# Editing a minibinder against a Vibrio ishigakensis protein

The target is the antitoxin Xre/MbcA/ParS-like toxin-binding domain-containing protein from Vibrio ishigakensis.

Target sequence, possibly a single domain: MQSQLDKSIQILSTWGANASQVEAILTSEFIQSELETRTKHIIAIQECLELLFSEQKRRVEFMAKKNKSALFPTKKPLEIISSGSLHDLEEVHAKVRSMVCI

Starting minibinder: SMTKEEIEKAYKEVLPLLDRARREIDELEAATGESPEELERRAEKINVRLLVLGRYVVFLQGQAEANGEPPSPSAIEAAARVAALRARMAQ

Predicted complex (target, then binder):
Amino acid sequence: MQSQLDKSIQILSTWGANASQVEAILTSEFIQSELETRTKHIIAIQECLELLFSEQKRRVEFMAKKNKSALFPTKKPLEIISSGSLHDLEEVHAKVRSMVCI
Amino acid sequence: SMTKEEIEKAYKEVLPLLDRARREIDELEAATGESPEELERRAEKINVRLLVLGRYVVFLQGQAEANGEPPSPSAIEAAARVAALRARMAQ
């Protein structure tokens, strides 16, 4: 668990999350079991991005910039998950995973 | 990896989050008339927040070490405040 938390913090920081966003994304429903679920989603999103993009710069751009796909038409993925909603995190994960399956 | 300026900015963002956690602990200790279940739930929320913020401070320390930088005053303060708040929750 602690190693997954440390990895999630590293991934979020790499995507450009600030301290408030890291706190909101990881602690917004404030129970230990949900922290494990949230870290797993964050790690899984990064794993999907590694399959989609060979360069970390492009993964960061995908998460932190507006993209023009129908999947993320209005908000950047990082902005969506920064709501702290588990549902939003799950939705971003599902959308990114769907791109891997093409 | 983060630059020295990005690390310092991150510490400036962490300190208010630690102040909020401290206030939540103060309120929990002052609480009267609440059920044990309610107090335990509030304590768990604070503990999870301190866990995440503590690991974030450790992450920032690692970024500074990767740059060959000694701990800044902000780094020392953040680490000390996390430890103190976690010690209060352990009582």

Every structure and every effect on binding described here comes from computational prediction, and none is measured.

## L53Y and R55I

The first template, meaning the best design so far, is the starting minibinder. Its L53 grazes target E23, while R55 lies against target Q2 and L5 and forms a salt bridge with D6. Is the L53Y/R55I mutant predicted to bind more strongly or more weakly?

More weakly. Y53 rests on target E23, and I55 touches Q2, L5, D6 and I9. Isoleucine cannot pair with the charge of D6, a loss that may outweigh the added packing, though the tyrosine could also be responsible.

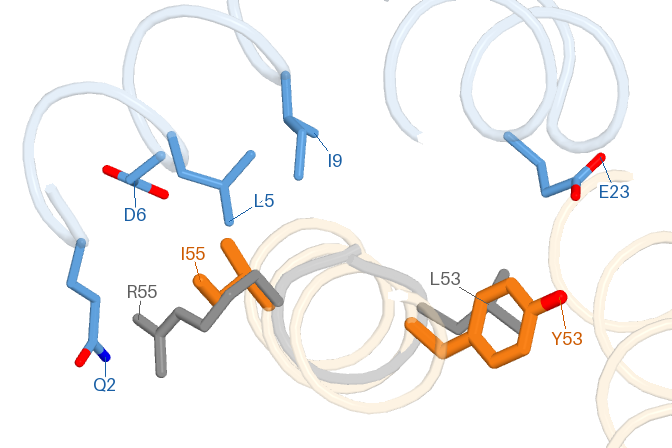
R55I and L53Y near target Q2, L5, D6, I9 and E23, with old side chains gray, new ones orange and target residues blue. Each close-up shows one of several predicted models, with close polar atoms joined by dashes; a bond that most other predictions lack is treated as absent in the text.

## Y56H and F59L

Binder Y56 covers target I9, A19 and V22, and F59 covers I9, Q10 and S13. Does predicted binding survive Y56H and F59L intact?

No, it weakens. H56 keeps the same partners, but L59 leaves target Q10 and S13 and touches D6 and I9. Both replacements are smaller and histidine is more polar, so they probably bury this largely nonpolar patch less well.

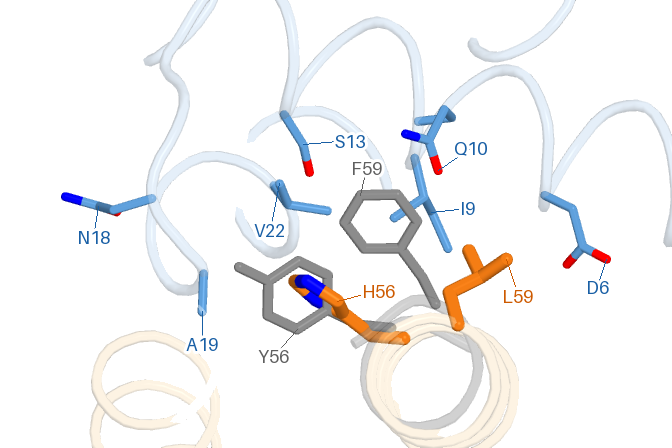
Y56H and F59L beside target D6, I9, Q10, S13, A19 and V22.

## R20Y and R49I

Binder R20 and R49 both form salt bridges with target E23. Do R20Y and R49I do anything to predicted binding?

Yes, they weaken it. Y20 has no lasting contact with the target, and I49 meets T27 instead. Leaving the acidic E23 without either positive partner is a plausible cause.

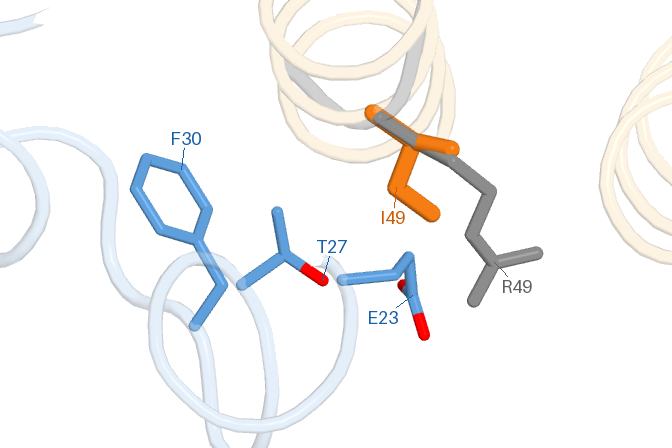
R49I with target E23, T27 and F30.

## R49K and G62R

Binder R49 lies against target E23 and pairs with its charge, while G62 makes no lasting contact. Are R49K and G62R predicted to help or harm binding?

Neither, really, so the template stays. K49 preserves the packing and the salt bridge, as suits another long, positive side chain. R62 adds a salt bridge to target D6 without evident gain, perhaps because binder R55 already serves that charge.

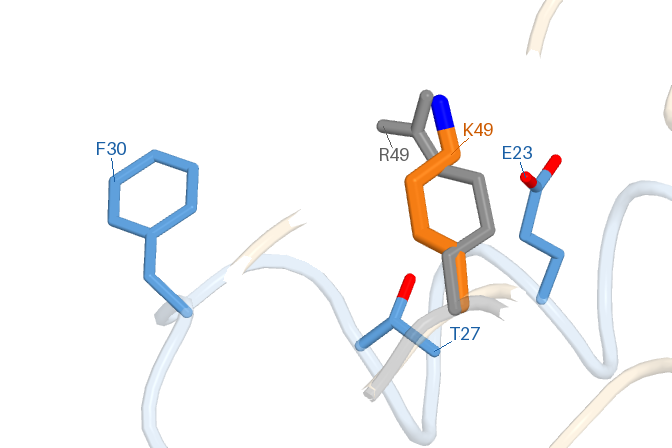
R49K with target E23, T27 and F30.

## E44D and L51I

Binder E44 hydrogen-bonds to the backbone of target Q32, and L51 rests against target L5. Should the E44D/L51I mutant be a stronger or weaker binder, according to the prediction?

About on par with the template. The shorter D44 loses the hydrogen bond, and I51 only brushes target L5 and Q32. Neither original contact seems essential, although a new one between binder V48 and target T27 may compensate.

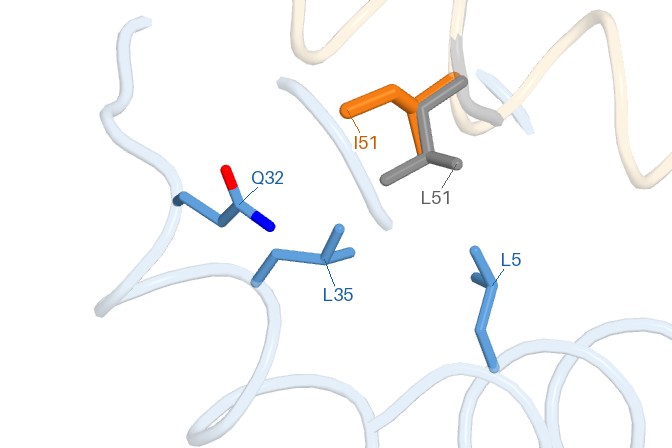
L51I near target L5, Q32 and L35.

## V48A and L51E

Binder V48 touches target I31, and L51 touches target L5. Does modelled binding hold up under V48A and L51E?

Yes, it is essentially intact. A48 just grazes target T27. E51 still lies against L5 and hydrogen-bonds to target Q32, while binder E44 loses its bond to that residue. Position 51 appears exposed enough to accept a charged tip.

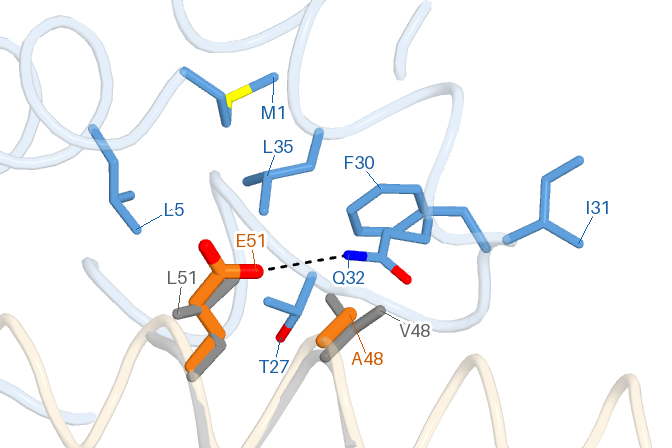
L51E and V48A among target L5, T27, I31, Q32 and L35.

## E13Q and R55M

Binder E13 hydrogen-bonds to the backbone of target A19. Binder R55 contacts target Q2 and L5 and pairs with D6. Do E13Q and R55M make any difference to computed binding?

Yes, they weaken it. Q13 only skims target N18 and A19. M55 touches Q2, L5 and D6 but offers no charge. As with R55I, losing the D6 salt bridge may matter, though neither edit is tested alone.

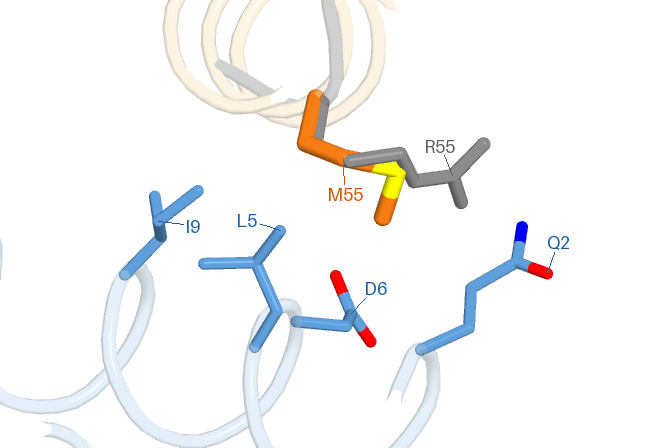
R55M beside target Q2, L5, D6 and I9.

## L17N and Y56K

Binder L17 lies against target A19 and E23, and Y56 against target I9, A19 and V22. Do L17N and Y56K help or harm binding in the model?

They harm it severely. The mutant cannot be placed reliably on the target, so its contacts are unknown. Putting polar and charged groups where leucine and an aromatic ring cover target A19 and its surroundings probably undermines the nonpolar center of the interface.

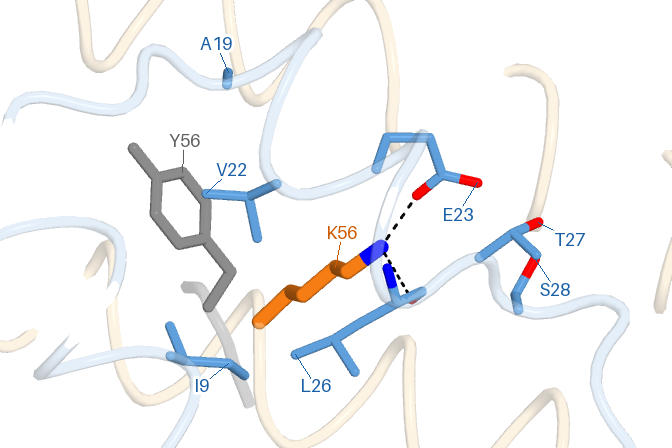
Y56K with target I9, A19, V22, E23 and L26.

## M2S and L53I

Binder M2, in a loop, brushes target S13, and L53 brushes target E23. Is the M2S/L53I mutant expected to bind more or less tightly than the template?

About equally. S2 makes no lasting contact, and the similarly sized I53 still brushes E23, as might be expected of mild edits at the margins. Binder L17 gains target S20, while binder E13 loses its hydrogen bond at no apparent cost.

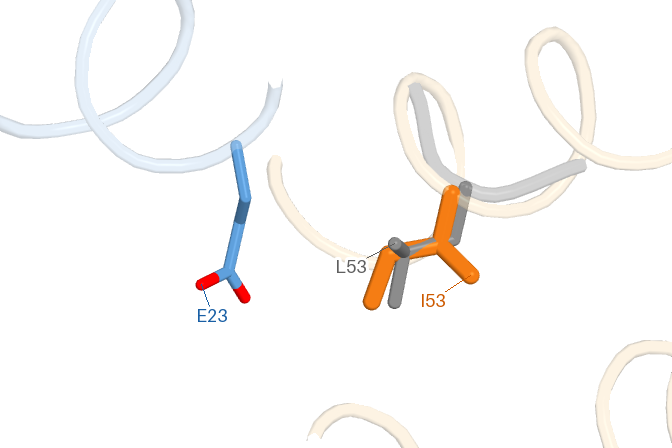
L53I next to target E23.

## R49I and Y56D

Binder R49 pairs with target E23, and Y56 covers target I9, A19 and V22. Does predicted binding come through R49I and Y56D intact?

No, it weakens drastically, and no trustworthy bound arrangement emerges. The earlier mutant carrying R49I fares less badly, which casts suspicion on Y56D. A short, charged aspartate is a poor substitute for a ring on a nonpolar surface.

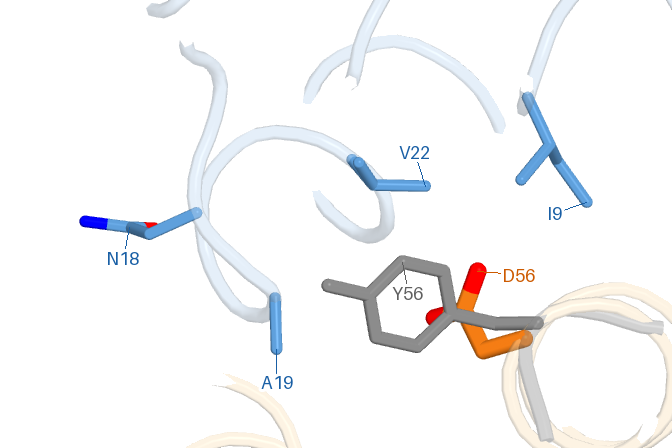
Y56D near target I9, N18, A19 and V22, with the mutant laid onto the template's pose.

## E13A and R49V

Binder E13 bonds to the backbone of target A19, and R49 forms a salt bridge with target E23. Do E13A and R49V change predicted binding at all?

Not really. A13 only grazes A19, and binder V49 and V48 both meet target T27. The hydrogen bond and this salt bridge therefore look dispensable, possibly because binder R20 remains to pair with E23.

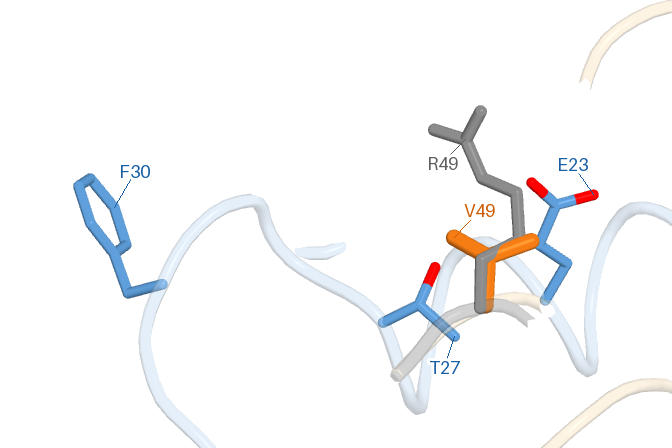
R49V with target E23, T27 and F30.

## V48S and L51Y

Binder V48 sits against target I31, and L51 against target L5. Are V48S and L51Y expected to help binding or harm it?

They help, and this mutant becomes the template. S48 lightly touches target T27 and S28, Y51 spans target L5 and L35, and binder R49 gains T27. The larger ring probably covers these leucines better than the earlier residues at 51, though the serine may contribute too.

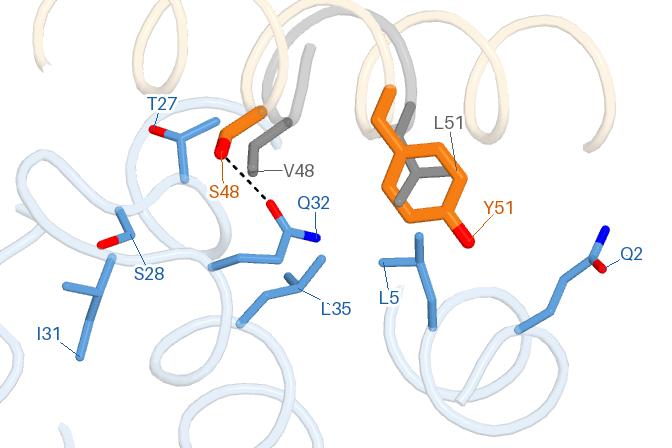
L51Y and V48S among target L5, T27, S28, I31 and L35.

## L53F and Y56W

In the new template, L53 rests on target E23, and Y56 on target I9, A19 and V22. Does the L53F/Y56W mutant come out as a stronger or weaker predicted binder?

Weaker. F53 stays on E23, and W56 adds target S13 to the tyrosine's partners, but binder L17 loses E23. The contacts do not settle why, though bulkier rings a helical turn apart may crowd the interface.

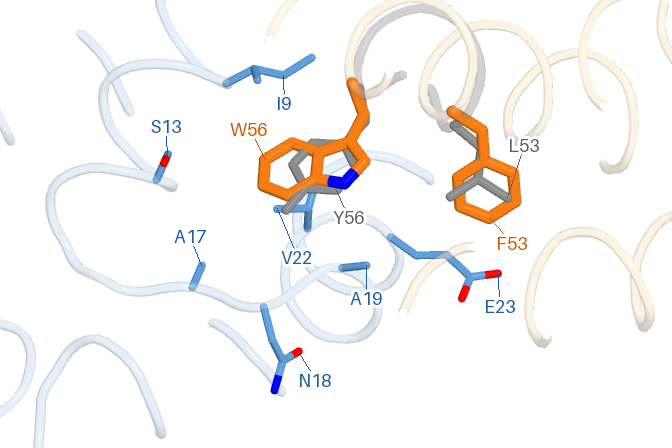
Y56W and L53F beside target I9, S13, A19, V22 and E23.

## Y51Q and F59T

Binder Y51 spans target L5 and L35, and F59 spans target I9, Q10 and S13. Does computed binding survive Y51Q and F59T?

Not intact, for it weakens. Q51 keeps only L5, T59 keeps only I9, and binder E13 loses its bond to target A19. Trading aromatic rings for smaller polar groups probably leaves too much of the target's surface uncovered.

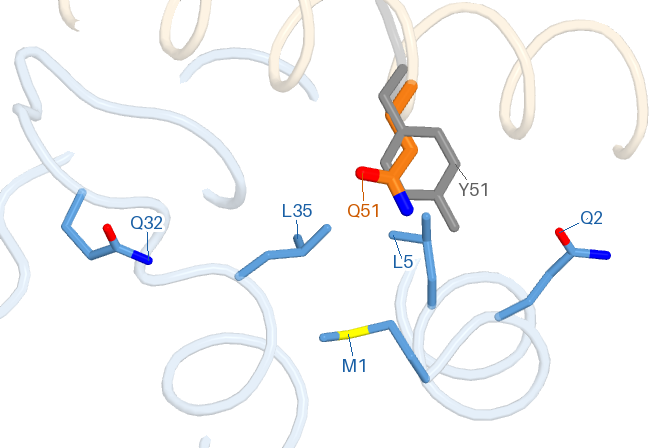
Y51Q near target Q2, L5, Q32 and L35.

## L53K and R55M

Binder L53 touches target E23, while R55 touches target Q2 and L5 and pairs with D6. Do L53K and R55M have any effect on modelled binding?

Yes, they weaken it greatly, and the binder shifts on the target. K53 forms a salt bridge with E23, M55 lies against D6 and I9, and binder Y51 now reaches target Q2, D6 and I9. Binder L17 and R20 lose E23, and E13 loses its bond to A19. Removing one charge pair while creating another may pull the helix out of position.

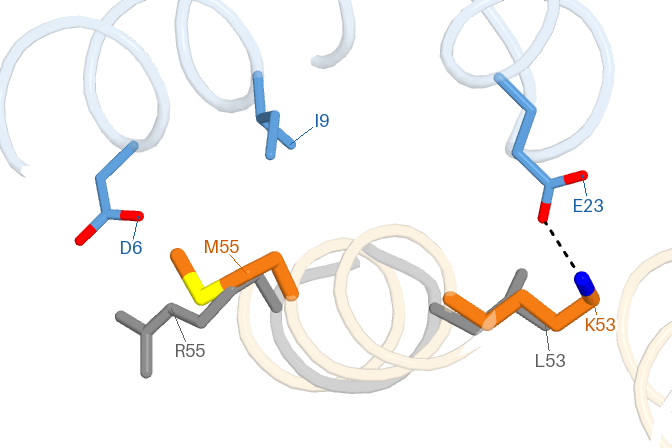
R55M and L53K with target D6, I9 and E23, the old binder laid onto the new pose.

## K45N and V52I

The template's K45 lies against target E29, and V52 against target L26, T27 and L35. In the prediction, do K45N and V52I help or harm binding?

Neither, really. N45 stays on E29 and hydrogen-bonds to the backbone of target S28 and E29. I52 keeps L26 and T27 but loses L35, and binder L17 loses target E23. The gains and losses may cancel.

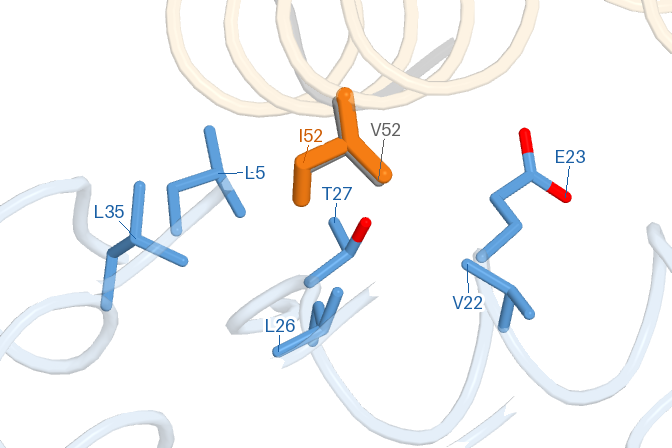
V52I among target L5, V22, L26, T27 and L35.

## S48K and L53F

Binder S48 skims target T27 and S28, and L53 rests on target E23. Is predicted binding stronger or weaker with S48K and L53F?

Weaker. K48 only brushes target T27 and E34, with no salt bridge, and F53 stays on E23. Binder K45 loses target E29, while V52 gains target L5. Another setback with a ring at 53 suggests that bulk fits poorly there, but the lysine may share the blame.

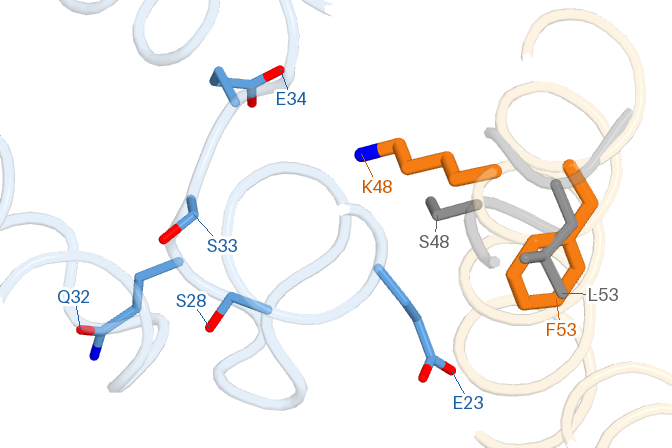
S48K and L53F near target E23, S28 and E34.

## K45A and R86Q

Binder K45 touches target E29, while R86, on the third helix, has no lasting target contact. Does expected binding survive K45A and R86Q intact?

Yes, and it improves, making this mutant the template. A45 still touches E29, Q86 stays clear of the target, and binder R20 loses its salt bridge with target E23. These contacts do not explain the gain. Alanine may stabilize the helix or fit more easily beside the target's loop, but R86Q could also act indirectly.

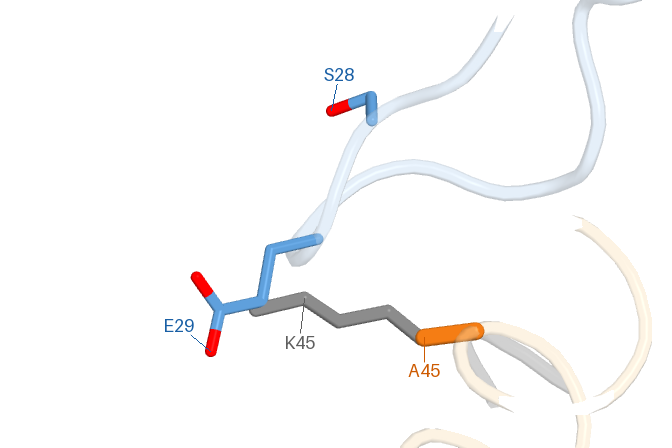
K45A beside target S28 and E29.

## E13R and L53Y

The template's E13 now only grazes target N18 and A19, and L53 rests on target E23. Do E13R and L53Y do anything to predicted binding?

Yes, they weaken it greatly. R13 settles against N18 and A19, and Y53 stays on E23. Binder R20 regains its salt bridge with E23 and V52 gains target L5 and L35, but binder L17 loses target A19 and S20, and R49 no longer lies snugly against E23. The larger side chains may be displacing their neighbors.

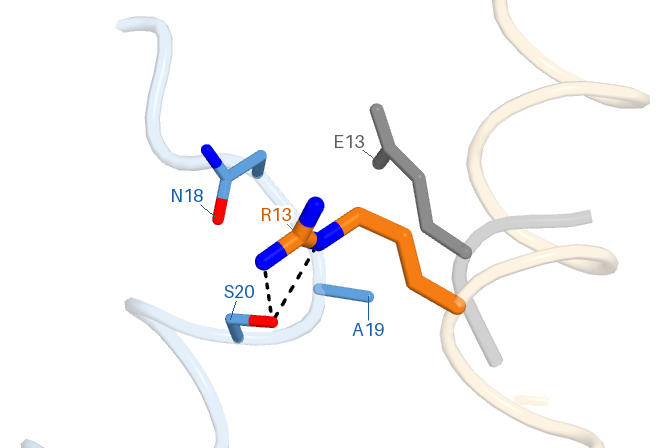
E13R near target N18, A19 and S20.

## The best design and what the target wants

The best design carries K45A, V48S, L51Y and R86Q. It is predicted to bind better than the starting minibinder, with a confidently modelled interface.

Final sequence: SMTKEEIEKAYKEVLPLLDRARREIDELEAATGESPEELERRAEAINSRLYVLGRYVVFLQGQAEANGEPPSPSAIEAAARVAALQARMAQ

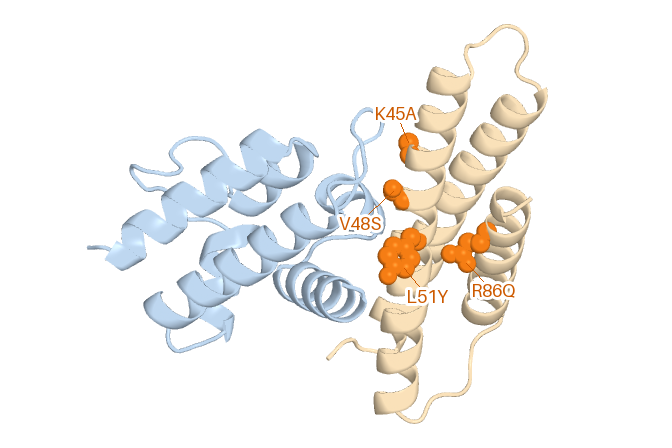
The final complex, with the target pale blue, the binder pale orange and side chains that differ from the start as orange spheres.

The predictions favor an interface carried by the binder's second helix, with aromatic side chains over the target's nonpolar surface. Y51 covers target L5 and L35, Y56 covers I9, A19 and V22, and F59 covers I9, Q10 and S13. Between the tyrosines, a compact nonpolar residue at 52 meets target L26 and T27. From the first helix, L17 covers target A19 and S20.

They also favor positive partners for the target's acidic residues. Binder R55 pairs with D6, and every mutant lacking it fares worse. Binder R49 pairs with E23, and R20 pairs with E29 in the final design. Position 49 tolerates lysine or valine in the starting background, but replacing both R20 and R49 is unfavorable. Small residues at 45 and 48 suit the edge beside the target's loop.

The changes to avoid, by these predictions, are a charge at 56, smaller side chains at 59, and a ring or lysine at 53, where leucine or isoleucine suffices. Because every mutant combines edits, these preferences are inferences from recurring patterns.